The starting design is a nanobody that meets its target, a bacterial DUF4160 domain-containing protein, with all three CDR loops and part of its framework.

Target sequence: MLILHRIDSLPNVVIIIEPSSENLTMPRVAFFFGISIYMYMDDHGIPHCHAMYGDFAGSFSLEDGEPLAGEMPPAQAKKIKIFILNNQVELLEKWHELSD

Starting nanobody: QVQLVESGGGSVQAGGSLRLSCAASGVTGYIDQMGWFRQAPGKQREFVAAIDGSGVTTYYADSVKGRFTITRDNAKNTMYLQMDSLKPEDTAVYYCNAIILDSRGRPSKYWGQGTQVTVSS

A model of the two together, with the target as the first chain:
């Protein structure tokens, strides 16, 4: 069962942040405006997520929502930053669960 | 080898309807999501609609919500986009897209060849 935490007022946002599941790690943690957000097990470095939109992919800091690597059009990057900052506590919790 | 094949594009007058299809073949992983992007001349490819691998949860761009309906035929690995109340601004090449997870959960993105939709005034 997916548990959705409604901490974002953006339209068309579906946030799929679930507690640990004994059967499956779900790598897609959010989807909004055509942007898919993924977090991987055993990732390293500063807390970050991976965003995909169309042909673009990039990584973003969970600490300030700024891009770290890759490419993302400015409009989508702005939406990603807003998403990260609005959901920071939950995303950082997920990062530590996946990295630990 | 994963292949996505679109069909159903064409020309229609404003207010008309079209139905796009996207058939997936060669899939060995888990389809996490299928969807549609579109690209008008001189513009960036933009999100239109998506459906989760379960076939239950759907997502729409604001510009198409209420007019477009995405569905999936579980038996055929085929996704459909019903486009009603079409407007000239819907004119674009429509691309089917899939995000497929490998056995380790790593996503890869796949695209169809595109199908032209033209809506005249």
């Amino acid at each position: 069962m997916l548990i959705l935490h409604r901490i974002d007022s953006l339209p068309n946002v579906v946030i799929i942040i679930e507690p640990s599941s004994e059967n499956l790690t779900m790598p897609r943690v959010a989807f909004f405006f055509g942007i898919s957000i993924y977090m991987y097990m055993d990732d390293h470095g500063i807390p970050h997520c991976h965003a995909m939109y169309g042909d673009f992919a990039g990584s973003f800091s969970l600490e300030d929502g700024e891009p770290l690597a890759g490419e993302m059009p400015p409009a989508q990057a702005k939406k990603i930053k807003i998403f990260i900052l609005n959901n920071q506590v939950e995303l950082l919790e997920k990062w530590h669960e996946l990295s630990d | 080898q994963v292949q996505l094949v679109e069909s159903g594009g064409g020309s229609v007058q404003a207010g008309g309807s079209l139905r796009l299809s996207c058939a997936a073949s060669g899939v060995t992983g888990y389809i996490d999501q299928m969807g549609w992007f579109r690209q008008a001349p001189g513009k960036q490819r933009e999100f239109v609609a998506a459906i989760d691998g379960s076939g239950v949860t759907t997502y729409y761009a604001d510009s198409v919500k209420g007019r477009f309906t995405i569905t999936r035929d579980n038996a055929k690995n085929t996704m459909y986009l019903q486009m009603d109340s079409l407007k000239p601004e819907d004119t674009a090449v429509y691309y089917c897209n899939a995000i497929i997870l490998d056995s380790r959960g790593r996503p890869s993105k796949y695209w169809g060849q595109g199908t032209q939709v033209t809506v005249s005034s």

Numbering runs sequentially along each chain, without an antibody scheme. CDR1 and CDR2 gather around target F31, with nanobody D32 forming a salt bridge to target R28. CDR3 lies across target P27, Y38, Y40 and M52, while framework F37, F47 and W111 cover the target's Y53–D55 stretch.

All complexes here are modeled, and every binding outcome is a prediction rather than a measurement. Each variant is built on and compared with the template, the best design so far.

## Variant 1: Q33E

Q: In CDR1, Q33 rests against target F31. What does the swap Q33E do?

A: Predicted affinity decreases sharply, and the model finds no reliable pose. A charge beside an aromatic ring may be costly unless it finds a partner.

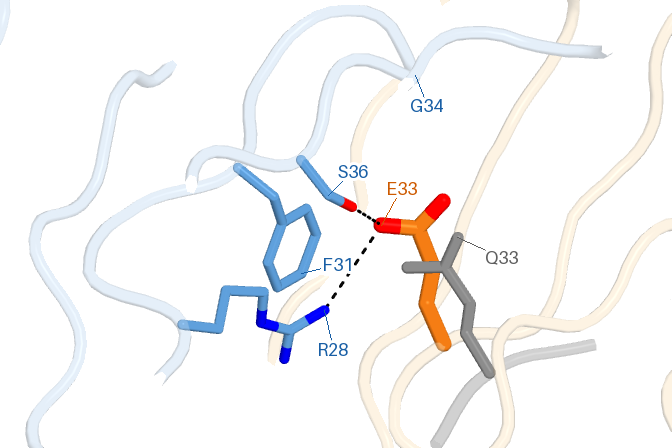
Q33E near target R28, F31 and S36, with the old side chain gray, the new one orange and target residues blue. These views use one predicted model apiece and draw its polar contacts as dashes; the text counts only contacts that most of the models share.

## Variant 2: A50W

Q: A50 in CDR2 also touches target F31. What if it grows, with A50W?

A: Predicted affinity decreases. The placement becomes uncertain, perhaps because tryptophan is too bulky for the space alanine fills.

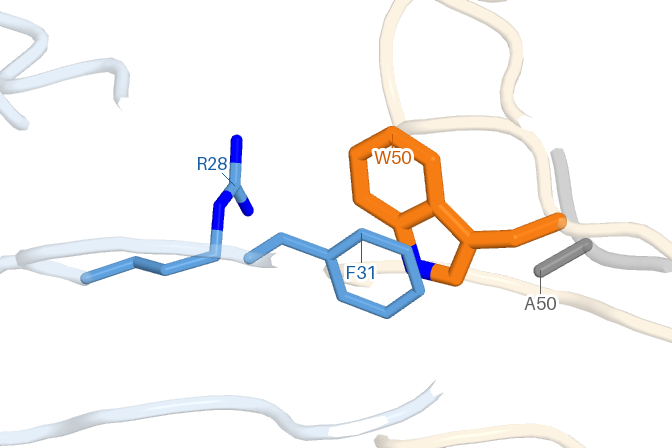
A50W beside target R28 and F31.

## Variant 3: Q33Y

Q: How does Q33Y fare, replacing the glutamine against target F31 with a ring?

A: Predicted affinity holds about level, so the template stays. Y33 keeps the F31 contact, while nanobody Y59 loses target V14. The ring seems to add little.

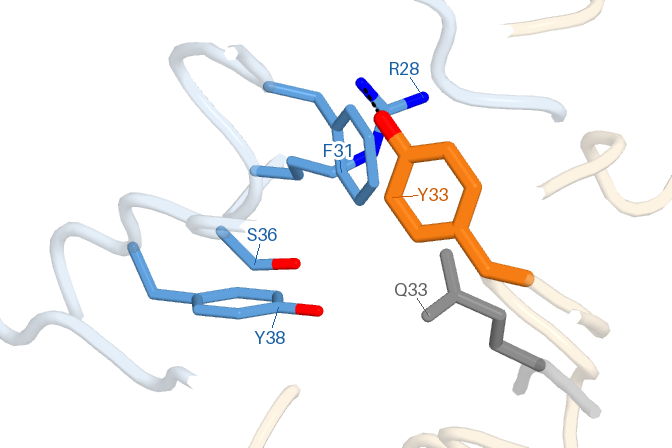
Q33Y near target R28, F31, S36 and Y38.

## Variant 4: D52E and P107V

Q: D52 in CDR2 grazes target R28, and P107 in CDR3 nestles against target Y38, Y40 and M52. What follows from D52E with P107V?

A: The pair decreases predicted affinity and leaves the pose unresolved. Proline's rigid ring may shape CDR3, though either swap could be responsible.

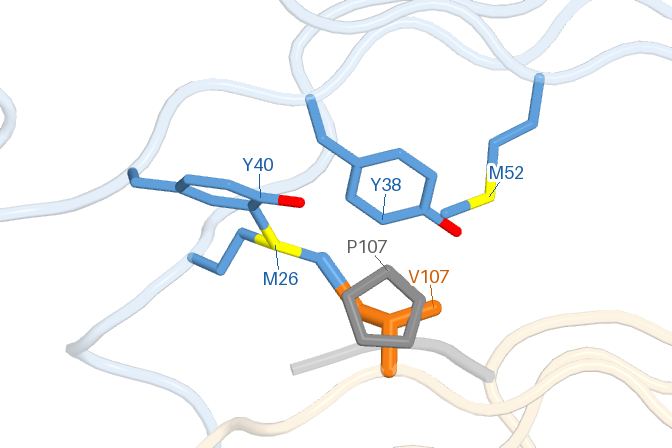
P107V among target M26, Y38, Y40 and M52.

## Variant 5: Q33Y and L101M

Q: Q33 contacts target F31, and L101 in CDR3 contacts target P27. What about Q33Y together with L101M?

A: Predicted affinity decreases, with no dependable pose. Since Q33Y alone is neutral, suspicion falls on the flexible methionine or on the combination.

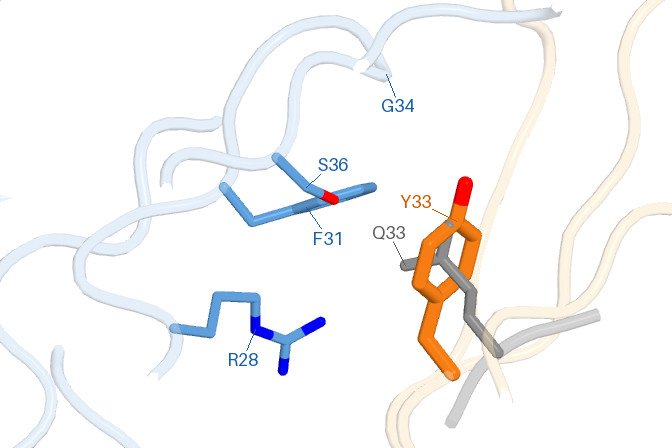
Q33Y near target R28, F31, G34 and S36.

## Variant 6: Y59G and P107G

Q: Y59 in CDR2 covers target V14 and F31, while P107 meets target Y38, Y40 and M52. What happens with Y59G and P107G?

A: There is a decrease in predicted affinity, and the binder's position is unclear. Glycine probably gives up packing and loosens the backbone at both sites.

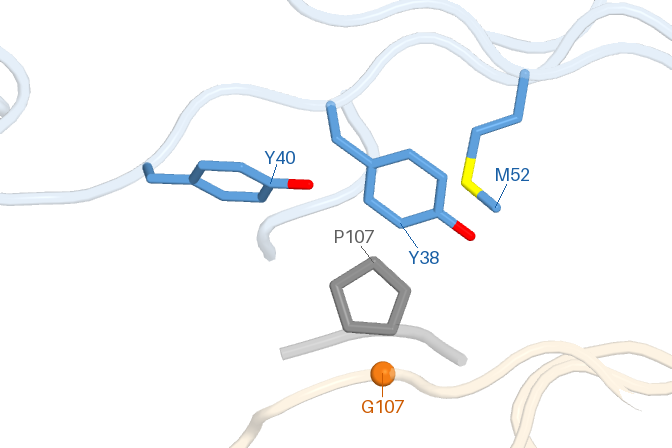
P107G, laid onto the earlier design's pose, by target Y38, Y40 and M52.

## Variant 7: Q33E and K109R

Q: Q33 touches target F31. K109 in CDR3 touches target M52 and G54, hydrogen-bonding to the G54 backbone. How do Q33E and K109R do together?

A: Predicted affinity increases, making this the template. E33 keeps F31, forms a salt bridge with target R28 and hydrogen-bonds to target S36. R109 holds G54 but releases M52.

Q33E alone lowers predicted affinity, so arginine makes the difference in that background, perhaps by steadying a pose in which the glutamate finds partners. K109R is never tried alone.

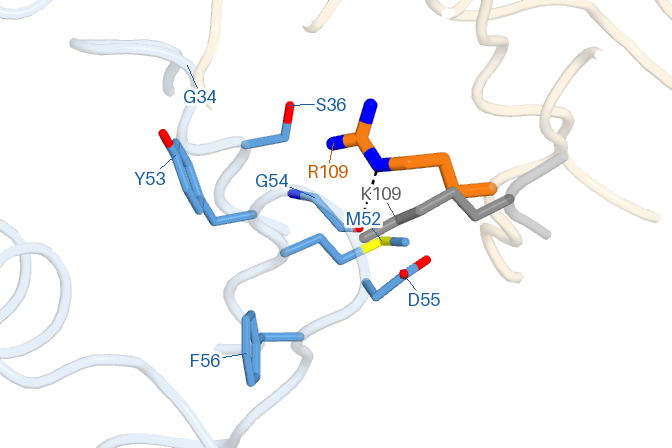
K109R near target M52, Y53, G54 and D55.

## Variant 8: Y59R and L101I

Q: Y59 now leans on target F31, and L101 only brushes target M26 and Y38. What comes of Y59R with L101I?

A: Predicted affinity decreases steeply, and no convincing pose emerges. A long, charged arginine may suit the F31 patch poorly, but isoleucine could contribute.

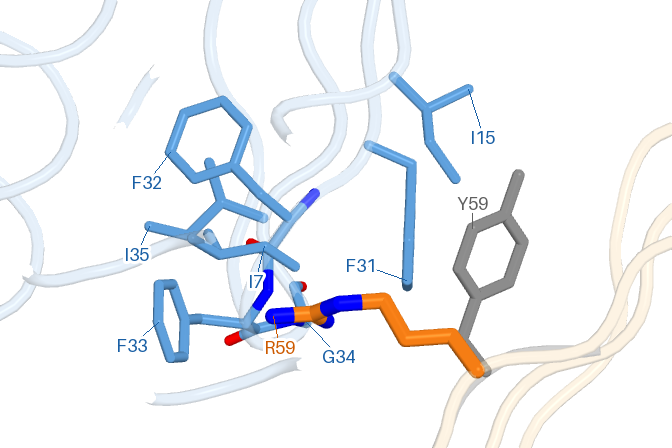
Y59R, laid onto the earlier design's pose, near target I15, F31 and F33.

## Variant 9: Y59R and S108E

Q: Y59 lies against target F31, and S108 in CDR3 skims target M52. What if Y59R is paired with S108E?

A: Again predicted affinity decreases greatly, without a settled pose. The shared arginine is the likelier culprit, though it is never isolated.

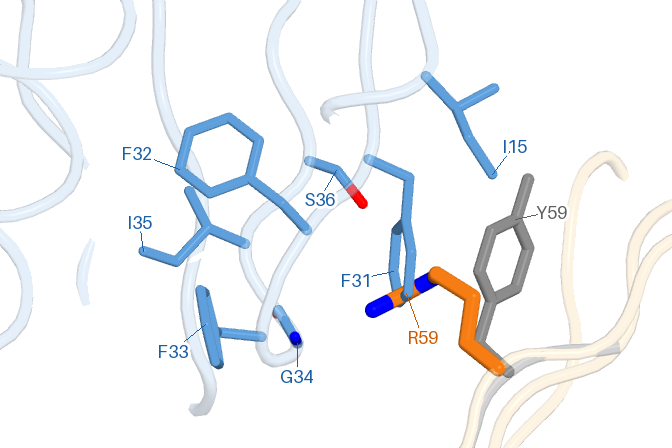
Y59R, laid onto the earlier design's pose, near target F31, F33 and S36.

## Variant 10: E33Y and L101M

Q: E33 engages target R28, F31 and S36, while L101 lightly touches target M26 and Y38. What do E33Y and L101M bring?

A: A large decrease in predicted affinity follows, and the pose is doubtful. Tyrosine cannot supply the salt bridge, which may explain why this pair costs more than in variant 5.

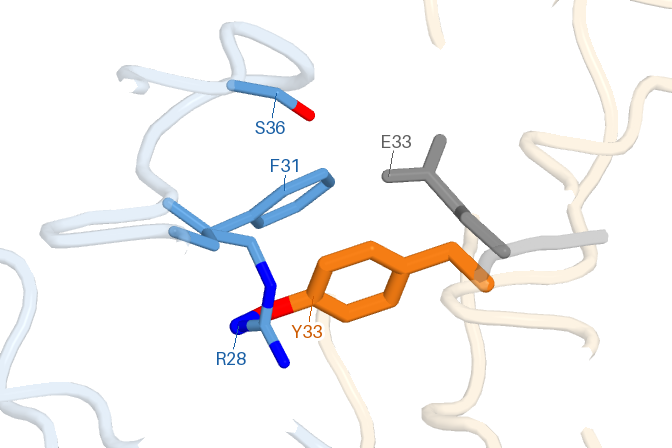
E33Y beside target R28, F31 and S36.

## Variant 11: Y59S

Q: What does Y59S do, trading the ring against target F31 for a short side chain?

A: Predicted affinity increases, and the swap is carried forward. S59 still touches F31 and adds a hydrogen bond to the backbone of target F33. Nanobody D32 gains packing against target R28, while F47 loses target F31. Serine seems to offer a small, well-placed polar group that neither glycine nor arginine matches.

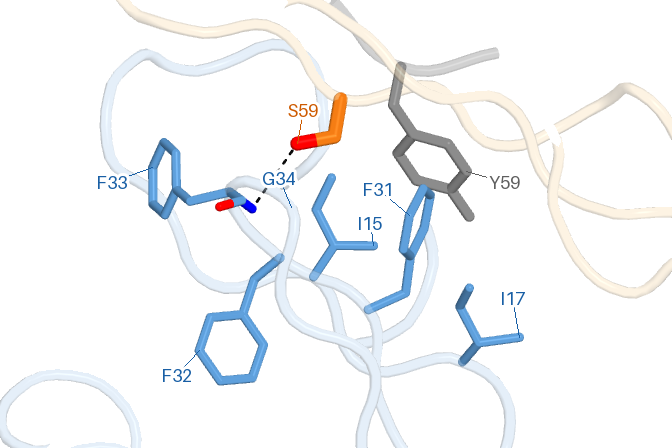
Y59S near target F31, F32 and F33.

## Variant 12: R109M

Q: R109 lies against target G54 and hydrogen-bonds to its backbone. What is the effect of R109M?

A: Predicted affinity decreases sharply, and the model cannot place the binder with confidence. Methionine is long, but lacks the charge and hydrogen-bond donors of lysine and arginine, which probably matter here.

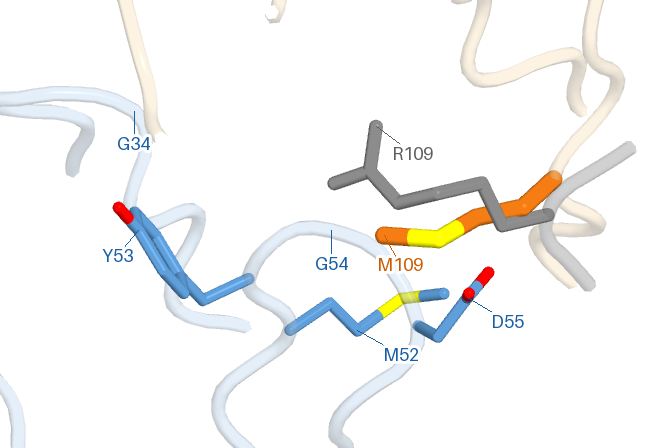
R109M near target M52, G54 and D55.

## Variant 13: I99V and L101T

Q: In CDR3, I99 now contacts target M52, and L101 contacts target M26. What if both shrink, with I99V and L101T?

A: Predicted affinity decreases. V99 only grazes target Y38, T101 has no lasting contact, and nanobody D32 loses its salt bridge to target R28. The shorter side chains apparently cannot reach the methionines.

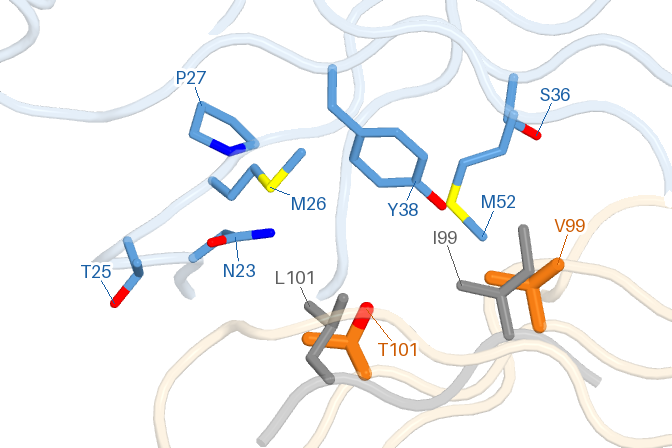
I99V and L101T near target M26, P27, Y38 and M52.

## Variant 14: T57S and G105Y

Q: T57 in CDR2 touches target I15 and F31, while G105 in CDR3 skims target T25, P27 and Y40. How do T57S and G105Y fare?

A: Together they increase predicted affinity, and both enter the template. S57 retains only F31. Y105 settles against target M26 and P27, and nanobody L101 regains P27. Better coverage of this nonpolar loop is a plausible reason, although neither swap is tested alone.

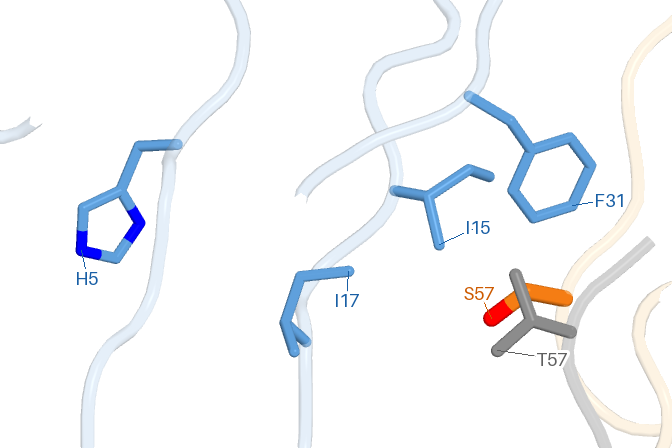
T57S near target I15, I17 and F31.

## Variant 15: I51Q and Y105L

Q: I51 in CDR2 hardly reaches target F31, and Y105 rests on target M26 and P27. What about I51Q with Y105L?

A: Predicted affinity increases, and both swaps are kept. Q51 remains marginal at F31, and L105 holds only P27. These contacts do not explain the gain.

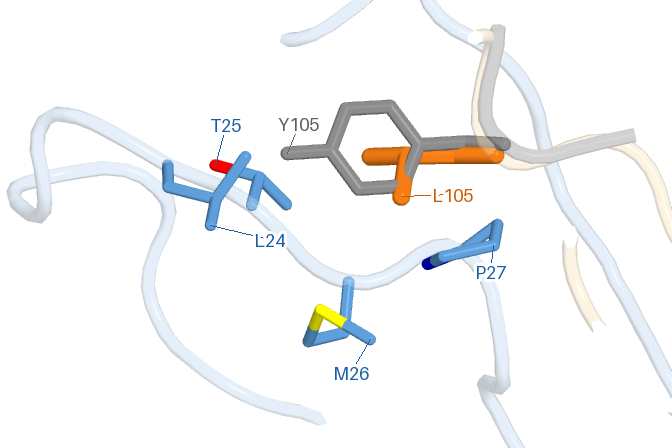
Y105L beside target T25, M26 and P27.

## Variant 16: P107R

Q: P107 sits among target Y38, Y40 and M52. What does P107R do there?

A: It greatly decreases predicted affinity, leaving no trustworthy pose. This aromatic and methionine cluster appears to prefer a compact, rigid, nonpolar partner.

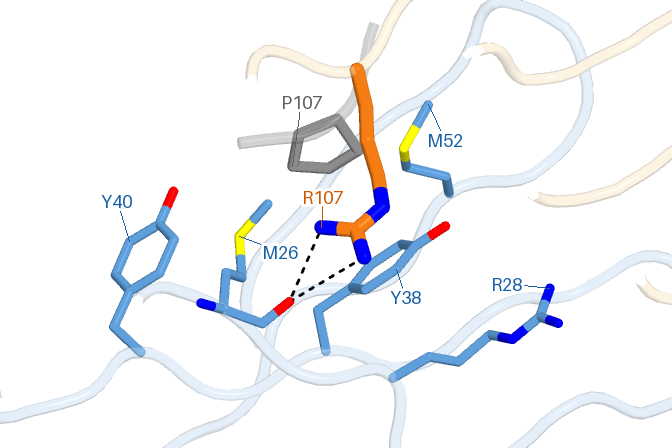
P107R among target R28, Y38, Y40 and M52.

## Variant 17: L101T

Q: L101 presses against target P27. What happens with L101T by itself?

A: Predicted affinity decreases. T101 merely brushes target Y38. Nanobody P107 gains target M26, but Y30 loses it, L105 loses target P27, and D32 loses its salt bridge with target R28. Leucine seems to support its neighbors' contacts as well as its own.

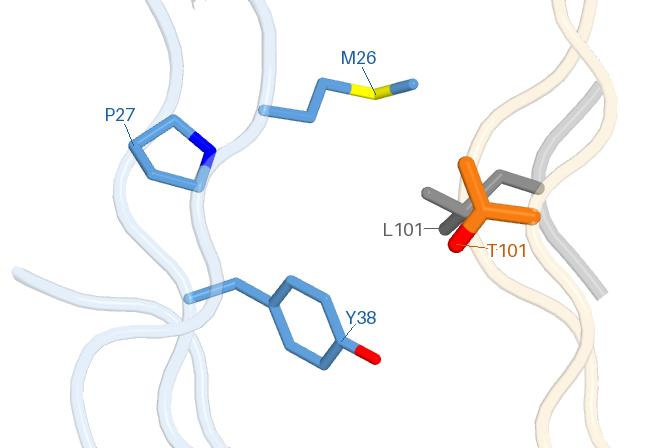
L101T near target M26, P27 and Y38.

## Variant 18: R106L and P107L

Q: R106 in CDR3 lies along target Y40, and P107 meets target Y38, Y40 and M52. What do R106L and P107L produce?

A: The decrease in predicted affinity is large. L106 makes no stable contact, and L107 touches target M26, Y38 and M52, so both leave Y40. Nanobody Y30, S57 and K65 also lose packing against target M26, V14 and N12, respectively. Nonpolar character alone seems insufficient here, though the two swaps cannot be separated.

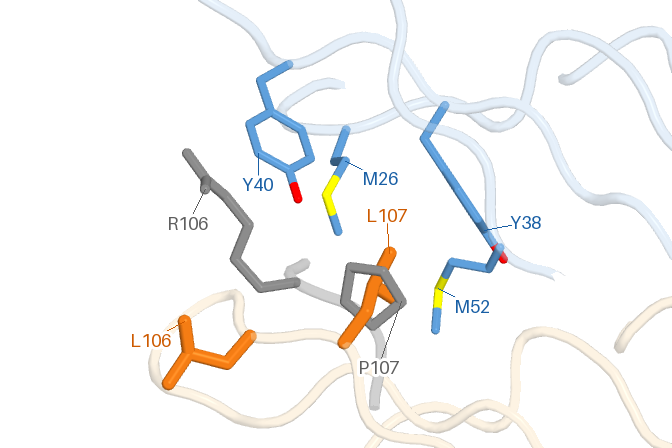
R106L and P107L near target M26, Y38, Y40 and M52.

## Variant 19: T58Y

Q: T58 in CDR2 makes only glancing contact with target V14 and F31. What does T58Y change?

A: Predicted affinity is essentially unchanged, and the template stands. Y58 touches the same residues just as faintly, suggesting that its ring points away from the interface.

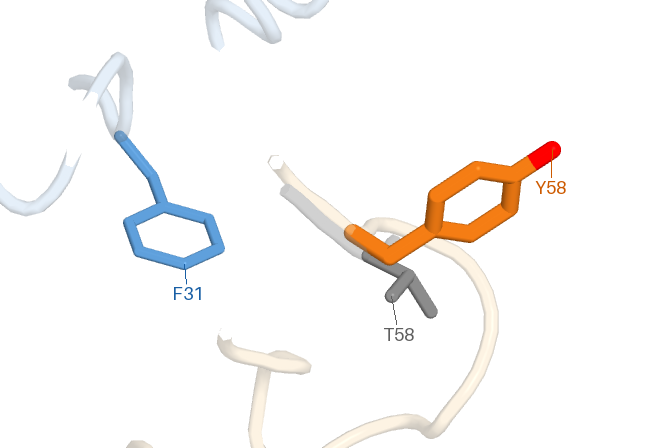
T58Y near target F31.

## The final design

The best design is variant 15, which carries Q33E, I51Q, T57S, Y59S, G105L and K109R. Its modeled interface is confident, and its predicted affinity is far higher than at the start.

Final nanobody: QVQLVESGGGSVQAGGSLRLSCAASGVTGYIDEMGWFRQAPGKQREFVAAQDGSGVSTSYADSVKGRFTITRDNAKNTMYLQMDSLKPEDTAVYYCNAIILDSRLRPSRYWGQGTQVTVSS

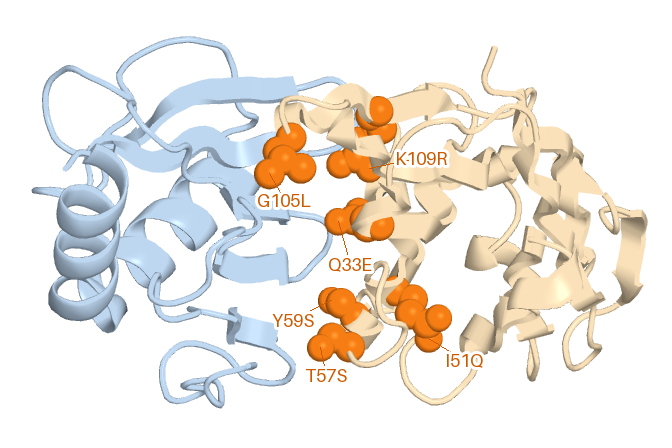
The final complex, with the target pale blue, the binder pale orange and side chains that differ from the start as orange spheres.

## What this target wants

Around target R28 and F31, the predictions favor acidic D32 and E33 to pair with the arginine, with E33 helping only in designs that carry R109. They favor small CDR2 side chains near the phenylalanine: A50, S57, and S59 with its hydrogen bond to the target backbone.

In CDR3, they favor nonpolar I99 against target M52, leucines at 101 and 105 against target P27, and P107 in the target's Y38, Y40 and M52 cluster, with R106 beside Y40. Position 109 appears to need a basic hydrogen-bond donor for the backbone of target G54. Framework F37, F47 and W111 cover the target's Y53–D55 stretch in both the first and final designs, but are never varied.

The predictions disfavor tryptophan at nanobody position 50, threonine at 101, arginine at 107 and methionine at 109. Arginine at 59 and the other replacements for P107 also look unfavorable, though they appear only in paired swaps.